# Antibody Fv variants against a PqqA binding protein

The target is the PqqA binding protein from Gammaproteobacteria: MIENHHIINIAPLHRFQWEEAQQCFVILYPEGMVQLNPTAGEILRRCDGQRCVTDIVRDLQNTFPEGGNAIAADVSDFLEAAQEHGWISIK

The starting Fv, with heavy (HC) and light (LC) chains each numbered sequentially, is: VH: EVQLVQSGAEVKKPGSSVKVSCKASGGTFSRLSINWVRQAPGQGLEWMGGIDLKFGIINYAQKFQGRVTITADESTSTAYMELSSLRSEDTAVYFCARPLKSFLAGFDIWGQGTMVTVSS VL: QSVLTQPPSASGTPGLRVTISCSGSSSNIGRSDVNWYQHLPGTAPKLLIHSNNKRASGVPDRFSGSKSGTSASLAISGLQSEDEADYYCAAYDYRLSGVVFGGGTKLTVL

Folding the sequences together gives this model.
Amino acid sequence: MIENHHIINIAPLHRFQWEEAQQCFVILYPEGMVQLNPTAGEILRRCDGQRCVTDIVRDLQNTFPEGGNAIAADVSDFLEAAQEHGWISIK
Amino acid sequence: EVQLVQSGAEVKKPGSSVKVSCKASGGTFSRLSINWVRQAPGQGLEWMGGIDLKFGIINYAQKFQGRVTITADESTSTAYMELSSLRSEDTAVYFCARPLKSFLAGFDIWGQGTMVTVSS
Amino acid sequence: QSVLTQPPSASGTPGLRVTISCSGSSSNIGRSDVNWYQHLPGTAPKLLIHSNNKRASGVPDRFSGSKSGTSASLAISGLQSEDEADYYCAAYDYRLSGVVFGGGTKLTVL
Repeated sequence: MIENHHIINIAPLHRFQWEEAQQCFVILYPEGMVQLNPTAGEILRRCDGQRCVTDIVRDLQNTFPEGGNAIAADVSDFLEAAQEHGWISIK
Repeated sequence: EVQLVQSGAEVKKPGSSVKVSCKASGGTFSRLSINWVRQAPGQGLEWMGGIDLKFGIINYAQKFQGRVTITADESTSTAYMELSSLRSEDTAVYFCARPLKSFLAGFDIWGQGTMVTVSS
Repeated sequence: QSVLTQPPSASGTPGLRVTISCSGSSSNIGRSDVNWYQHLPGTAPKLLIHSNNKRASGVPDRFSGSKSGTSASLAISGLQSEDEADYYCAAYDYRLSGVVFGGGTKLTVL
């Protein structure tokens, strides 16, 4: 279970980037590529091994003030999905 | 409580494409991950790919990369799987399925299956 | 070949116990939960076991699952004639970033 104090990083052997050919954010792994929507991409770009979940939420709220309180729920939901898929590591 | 209803059987020629629909009812579509699994005659079950609608997560099995396109329309609670450049070995029953959890857990709800026959 | 290995067939005597094995690797069964499906030709597959050993809704308690290391097992006790079906194991594979199935086991009840 991911908690607010957990520090989030991209998992080993995975890379997050913008993909010009697909015009979307992607996760690259040795055997292929996973496409993501803008919401997922903006969360993942803040998973830098230095920000905890609270920091990620705060940064997103400052960047997207229209999101308000919904941002925290979206971050929580997405990070659980990302952990289940093995894209992130948690400290 | 969620029910998945698929489009009807199709007969296609080699080299063409097929698009199978999967409509969800009886629950919320926004929390669904729809996966596609096929079974060719005399063969086992084969996962083709899936889509998570909330975060736009799309995974394709490597075997189908470049030939399969999985999409969804939230307004109609419908997912689609399109397979292009059809060959005779693509003759199969195609199922859509929903995982028990919101992700890649066991598939507890299945559509009824769509027979796709590829022949000249 | 299937990523997960199952025996292609199995047989059992009514009233007795049968097991079906499923062998994988550290990238799938070693890291993720195993699910089991019962499949009767002409129908959709039915989820029997999820989360390694949890029975799906409506599944009789004579069906059980287990996992050890990179292998899993489905057990059916009190075998009945209606248990004659194809059985598949499945798991998420972190190397392939997708779901993998076993090749299936055709169970015959003699």

All structures and binding effects described here are computed, not measured.

## 1. HC Gly56 and LC Tyr94

Mutating HC glycine 56 to alanine and LC tyrosine 94 to phenylalanine leaves a much weaker predicted binder than the starting design, which remains the current lead. HC Gly56 lies against target Gln35, Leu36 and Asn37, where even a methyl group may not fit. LC Tyr94 hydrogen-bonds to the target's Glu84 backbone, which phenylalanine cannot do. The candidate has no reliable modelled pose, so neither explanation can be checked.

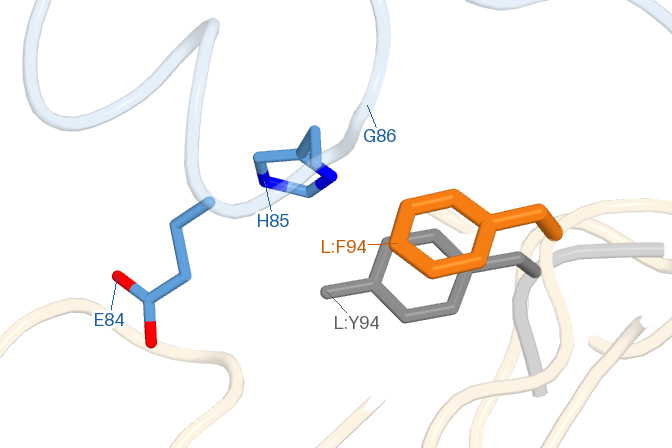
LC tyrosine 94 (gray) to phenylalanine (orange), with target Glu84, His85 and Gly86 (blue). Here and below, any dashes link polar atoms that lie close in one sampled model; the text goes by what most predictions agree on, which may be fewer bonds.

## 2. HC Phe103 and Leu104

The candidate bearing HC phenylalanine 103 to tryptophan and HC leucine 104 to serine is predicted to underperform the current lead. HC Phe103 rests on the target helix at Ala81, Glu84 and His85, and HC Leu104 grazes the last two. The indole may crowd this helix, or serine may supply too little nonpolar surface, but the new contacts are uncertain.

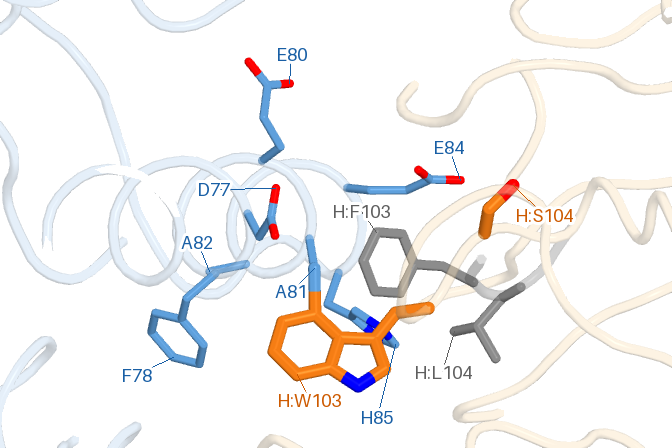
HC phenylalanine 103 to tryptophan and leucine 104 to serine, near target Ala81, Glu84 and His85.

## 3. HC Asn59 and LC Ser97

Engineered into the current lead, HC asparagine 59 to tyrosine and LC serine 97 to phenylalanine greatly loosen predicted binding. HC Asn59 skims target Val34 and His85, while LC Ser97 sits against target Tyr29. No dependable complex emerges, possibly because the rings need more room than these sites offer.

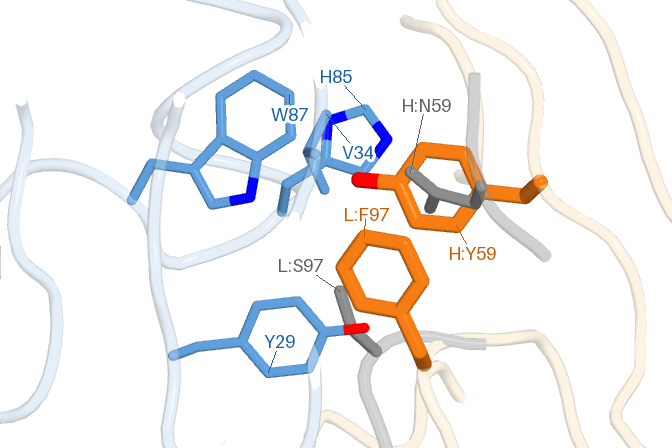
LC serine 97 to phenylalanine and HC asparagine 59 to tyrosine, with target Tyr29, Val34, His85 and Trp87.

## 4. HC Phe55 and Phe103

Changing HC phenylalanine 55 to methionine and HC phenylalanine 103 to tyrosine gives a far weaker predicted binder. HC Phe55 nestles against target Thr39, Asp77 and Phe78, and its backbone hydrogen-bonds to target Asn37. Flexible methionine may replace that ring poorly, or the new hydroxyl may not suit the surface around target Ala81. Without a trustworthy pose, the cause stays open.

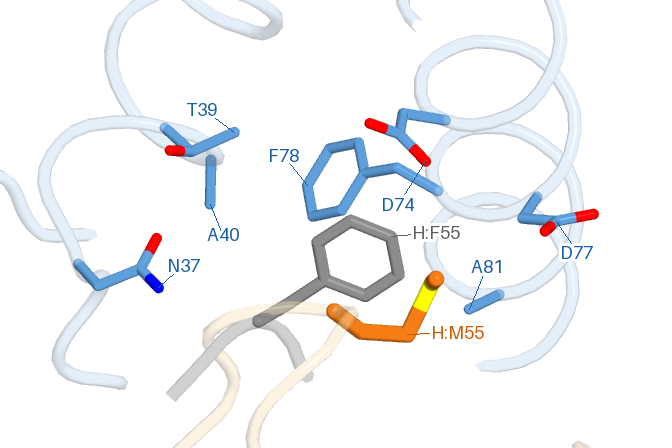
HC phenylalanine 55 to methionine, with target Asn37, Thr39, Asp77 and Phe78.

## 5. LC Tyr94

The candidate bearing only LC tyrosine 94 to phenylalanine outperforms the current lead in the prediction and replaces it. The ring stays against target His85 and Gly86 but loses its hydrogen bond to the Glu84 backbone. The HC Phe103 backbone gains a bond to that same target residue, which may compensate. This result points to HC Ala56 as the likely liability in candidate 1.

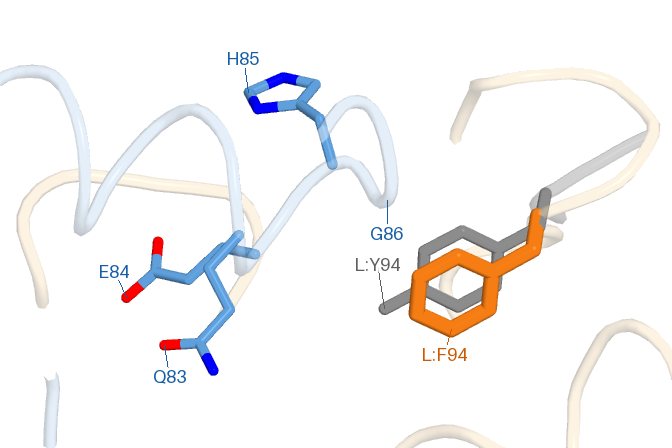
LC tyrosine 94 to phenylalanine, beside target Gln83 through Gly86.

## 6. HC Phe55 and LC Arg95

Introduced together, HC phenylalanine 55 to serine and LC arginine 95 to glutamine sharply loosen computed binding. Serine hardly reaches the surface the ring covered, and neutral glutamine gives up a salt bridge to target Glu31. HC Lys54 also loses its bonds to target Asn37 and Asp74. New hydrogen bonds from HC Gly56 and HC Gln62 apparently cannot offset these losses.

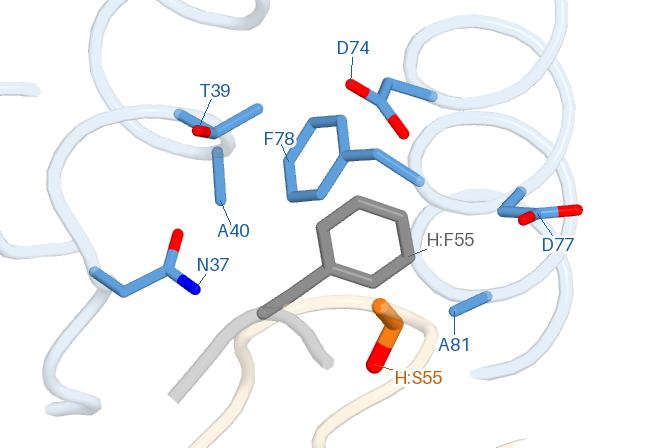
HC phenylalanine 55 to serine, with target Ala40, Asp77, Phe78 and Ala81.

## 7. HC Ile57 and Leu104

Mutating HC isoleucine 57 to asparagine and HC leucine 104 to arginine leaves a much weaker predicted binder. In the current lead, these residues lie against target Trp87 and His85, respectively. Polar replacements probably cover those rings less well, although the candidate cannot be placed with confidence.

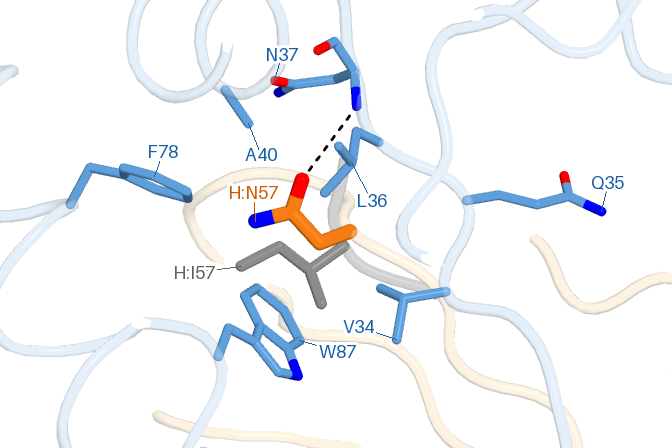
HC isoleucine 57 to asparagine, near target Val34, Phe78 and Trp87.

## 8. HC Phe55

The candidate bearing HC phenylalanine 55 to arginine is computed to underperform the current lead. Arginine contacts target Asp77 and Ala81 but forms no salt bridge. The position loses its packing against target Thr39 and Phe78 and its hydrogen bonds to Asn37, and HC Lys54 again parts from target Asp74. Despite the nearby acids, this site seems to prefer an aromatic ring to a positive charge.

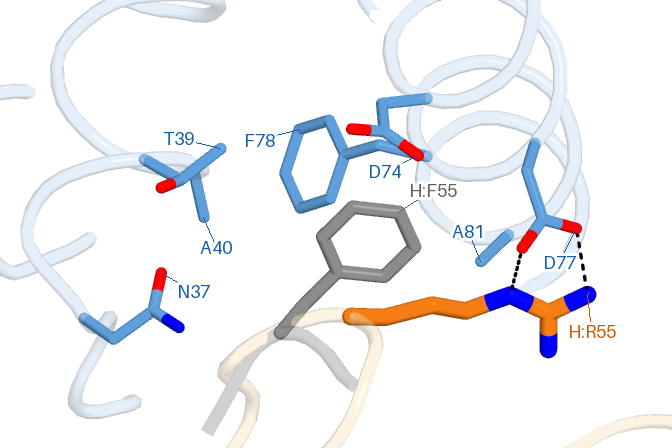
HC phenylalanine 55 to arginine, with target Thr39, Asp77, Phe78 and Ala81.

## 9. HC Gly56

Engineered into the current lead, HC glycine 56 to tyrosine greatly loosens predicted binding. Glycine only brushes target Gln35 through Asn37, and the tyrosine variant has no reliable pose. Together with candidate 1, this suggests that the loop needs glycine's small size or backbone freedom.

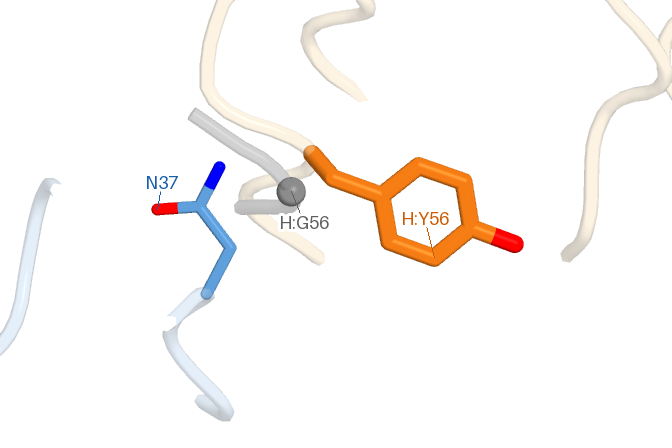
HC glycine 56 to tyrosine, beside target Asn37.

## 10. HC Ile58 and LC Phe94

Changing HC isoleucine 58 to tyrosine and LC phenylalanine 94 to leucine yields a weaker predicted binder. The backbone hydrogen bond between HC position 58 and target Gln35 disappears, and LC Leu94 only grazes target His85 and Gly86, where the ring had packed. Either loss could account for the decline.

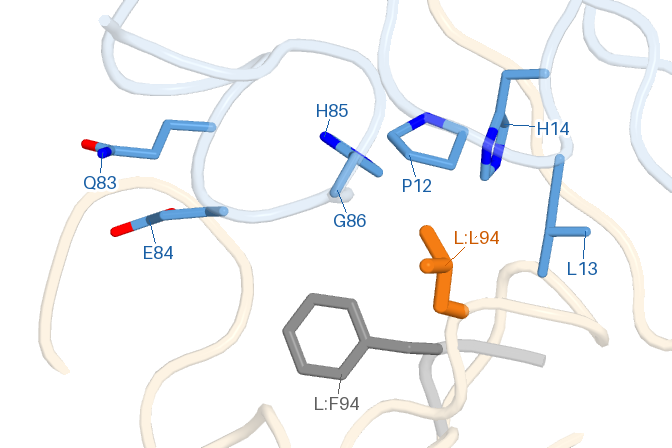
LC phenylalanine 94 to leucine, with target His14, His85 and Gly86.

## 11. LC Ser32 and Ser97

The candidate bearing LC serine 32 to phenylalanine and LC serine 97 to glycine is predicted to outperform the current lead, and both mutations carry forward. LC Ser32 had no consistent contact, whereas phenylalanine covers target His85 and Gly86. LC Phe94 shifts to target Leu13 and His14, and LC Arg95 meets target Pro30. LC Gly97 largely releases target Tyr29, and HC Ile58 loses its bond to target Gln35. Broader packing plausibly explains the gain, though neither mutation is tested alone.

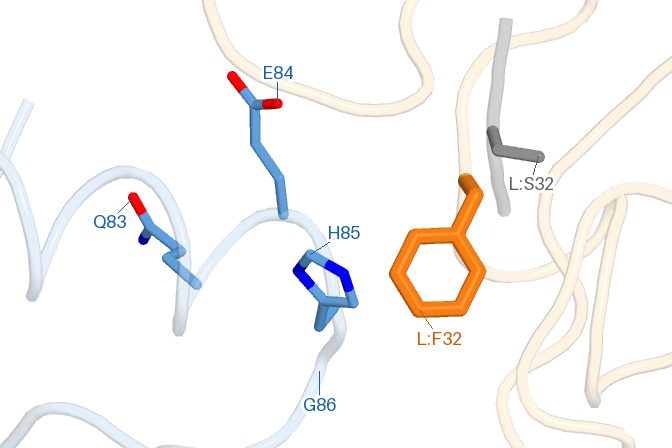
LC serine 32 to phenylalanine, beside target Gln83 through Gly86.

## 12. LC Leu96

Placed in the current lead, LC leucine 96 to lysine roughly preserves predicted binding and is not retained. Packing against target Glu31 becomes a salt bridge with it. The cost of desolvating the charges may cancel their attraction.

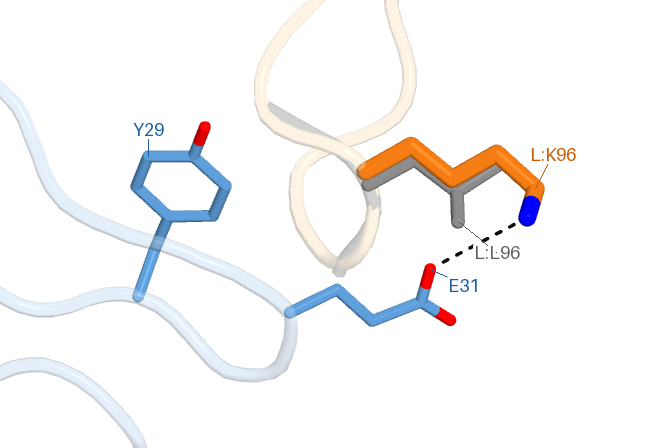
LC leucine 96 to lysine, with target Tyr29 and Glu31.

## 13. HC Leu104 and LC Gly97

Mutating HC leucine 104 to isoleucine and LC glycine 97 to lysine leaves a weaker predicted binder. HC position 104 trades target His85 for Glu84. Lysine reaches much farther than glycine, lying against target His14, Tyr29 and Trp87 and hydrogen-bonding to His14 and the His85 backbone. However, LC Phe32 leaves target His85 and Gly86, and HC Ser102 loses a bond to target Glu84, which may outweigh the additions.

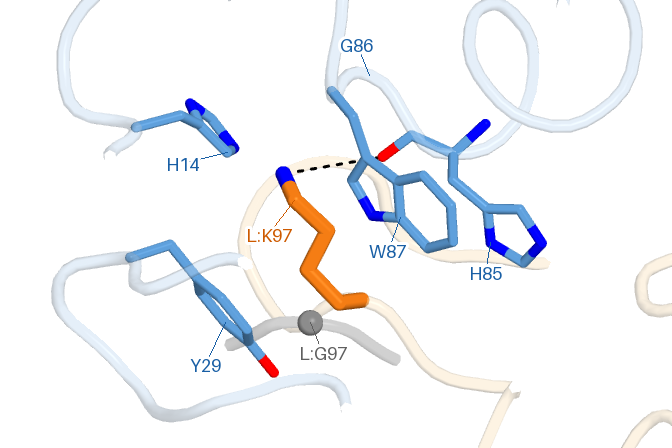
LC glycine 97 to lysine, with target His14, Tyr29, His85 and Trp87.

## 14. LC Tyr92 and Gly97

The candidate bearing LC tyrosine 92 to leucine and LC glycine 97 to arginine falls far below the current lead in predicted binding. LC Tyr92 both rests on target His85 and hydrogen-bonds to its backbone, while leucine does neither. Arginine bonds to target His14 and contacts Tyr29, but LC Phe32 again loses its packing. Removing two rings from target His85 is a plausible cause.

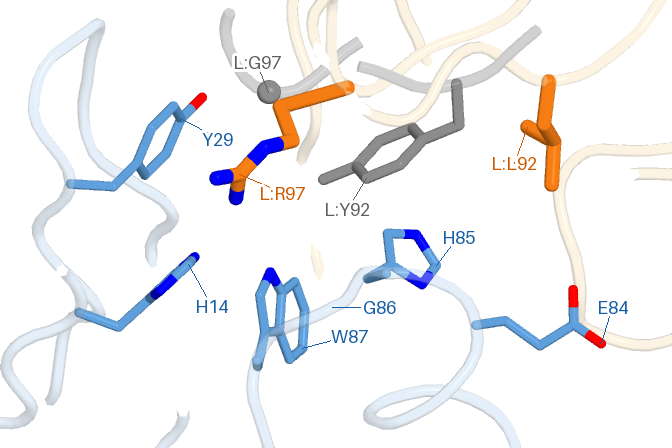
LC tyrosine 92 to leucine and glycine 97 to arginine, near target His14, Tyr29 and His85.

## 15. HC Asp52 and LC Phe94

Engineered into the current lead, HC aspartate 52 to isoleucine and LC phenylalanine 94 to tyrosine greatly tighten predicted binding, and both are kept. HC Asp52 had no stable contact, and isoleucine only skims target Ala81 and His85. Yet HC Arg31 gains salt bridges to target Asp77 and Glu80, suggesting that removing a negative charge eases the approach to this acidic helix.

LC Tyr94 keeps target Leu13 and His14 and adds Pro30. These surroundings differ from those in candidate 5, which may explain why tyrosine is now acceptable. The two contributions cannot be separated.

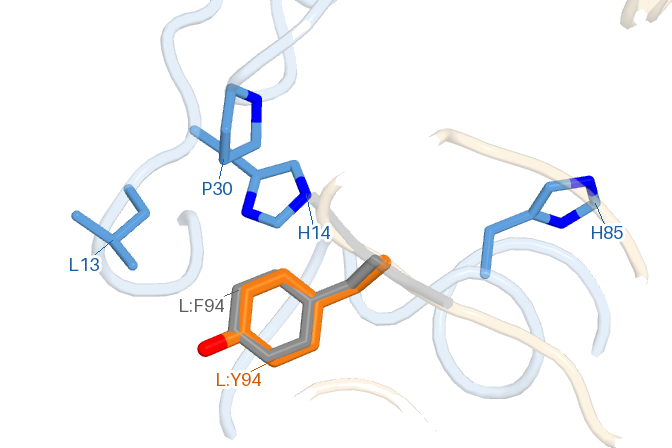
LC phenylalanine 94 to tyrosine, with target Leu13, His14 and Pro30.

## 16. HC Phe55 and Asn59

Changing HC phenylalanine 55 to isoleucine and HC asparagine 59 to histidine gives a far weaker predicted binder. The mutations replace the ring against target Thr39, Asp77 and Phe78 and an asparagine that now hydrogen-bonds to target His85. Both interactions may suffer, but the modelled complex is too uncertain to tell.

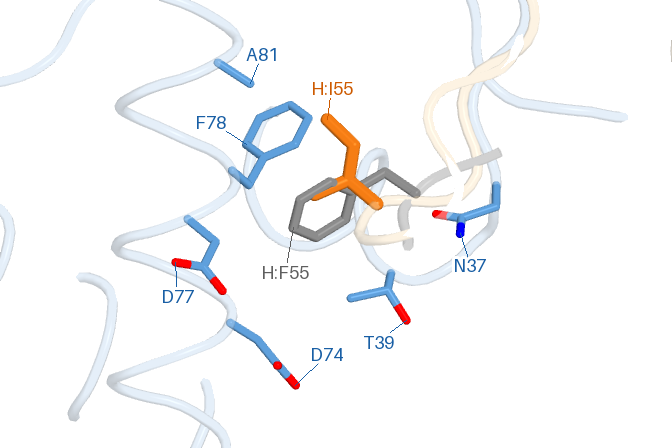
HC phenylalanine 55 to isoleucine, with target Thr39, Asp77 and Phe78.

## 17. LC Gly97

The candidate bearing LC glycine 97 to lysine alone is predicted to underperform the current lead by a wide margin. Where glycine only brushed target Tyr29, lysine packs against it and bonds to target His14. Meanwhile, both HC Asn59 and LC Phe32 lose their hold on target His85. As in candidates 13 and 14, a long side chain here appears to disturb more valuable contacts than it creates.

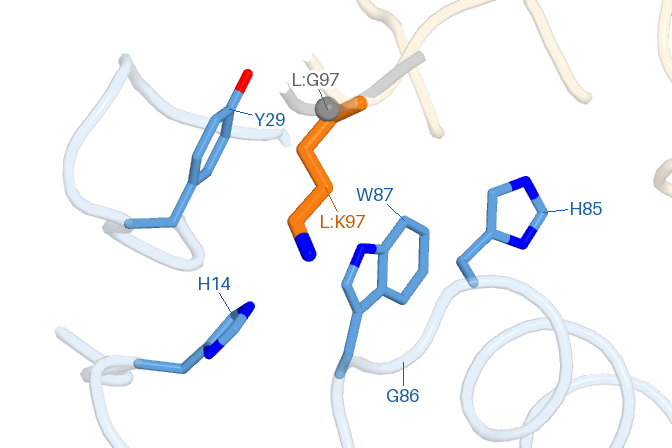
LC glycine 97 to lysine, beside target His14, Tyr29 and His85.

## Final design and target preferences

The best design overall is candidate 15: VH: EVQLVQSGAEVKKPGSSVKVSCKASGGTFSRLSINWVRQAPGQGLEWMGGIILKFGIINYAQKFQGRVTITADESTSTAYMELSSLRSEDTAVYFCARPLKSFLAGFDIWGQGTMVTVSS VL: QSVLTQPPSASGTPGLRVTISCSGSSSNIGRFDVNWYQHLPGTAPKLLIHSNNKRASGVPDRFSGSKSGTSASLAISGLQSEDEADYYCAAYDYRLGGVVFGGGTKLTVL

It is predicted to bind far better than the starting Fv, with a confidently modelled interface. It carries HC aspartate 52 to isoleucine, LC serine 32 to phenylalanine and LC serine 97 to glycine, while LC position 94 is back to tyrosine.

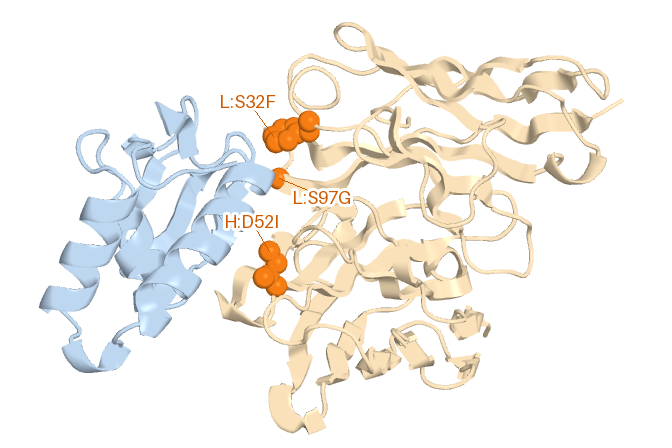
The final complex, with the target pale blue, the binder pale orange and side chains that differ from the start as orange spheres.

The predictions favor positive charge at HC Arg31 and Lys54, facing target Asp74, Asp77 and Glu80, and probably a nonpolar residue rather than an acid at HC position 52. They favor phenylalanine at HC 55 against target Thr39 and Phe78, glycine at HC 56, and hydrophobic HC Ile57 against target Phe78 and Trp87. HC Phe103 and Leu104 supply nonpolar cover along the target helix. Target His85 is best surrounded by the rings of LC Phe32 and Tyr92 and a hydrogen bond from HC Asn59, while an aromatic residue at LC 94 reaches target Leu13, His14 and Pro30. Several of these preferences rest on paired mutations or modelled contacts alone.

The predictions most directly disfavor replacing HC Phe55, enlarging HC Gly56 and placing a long side chain at LC 97. They also argue against adding polar contacts at the expense of existing aromatic packing.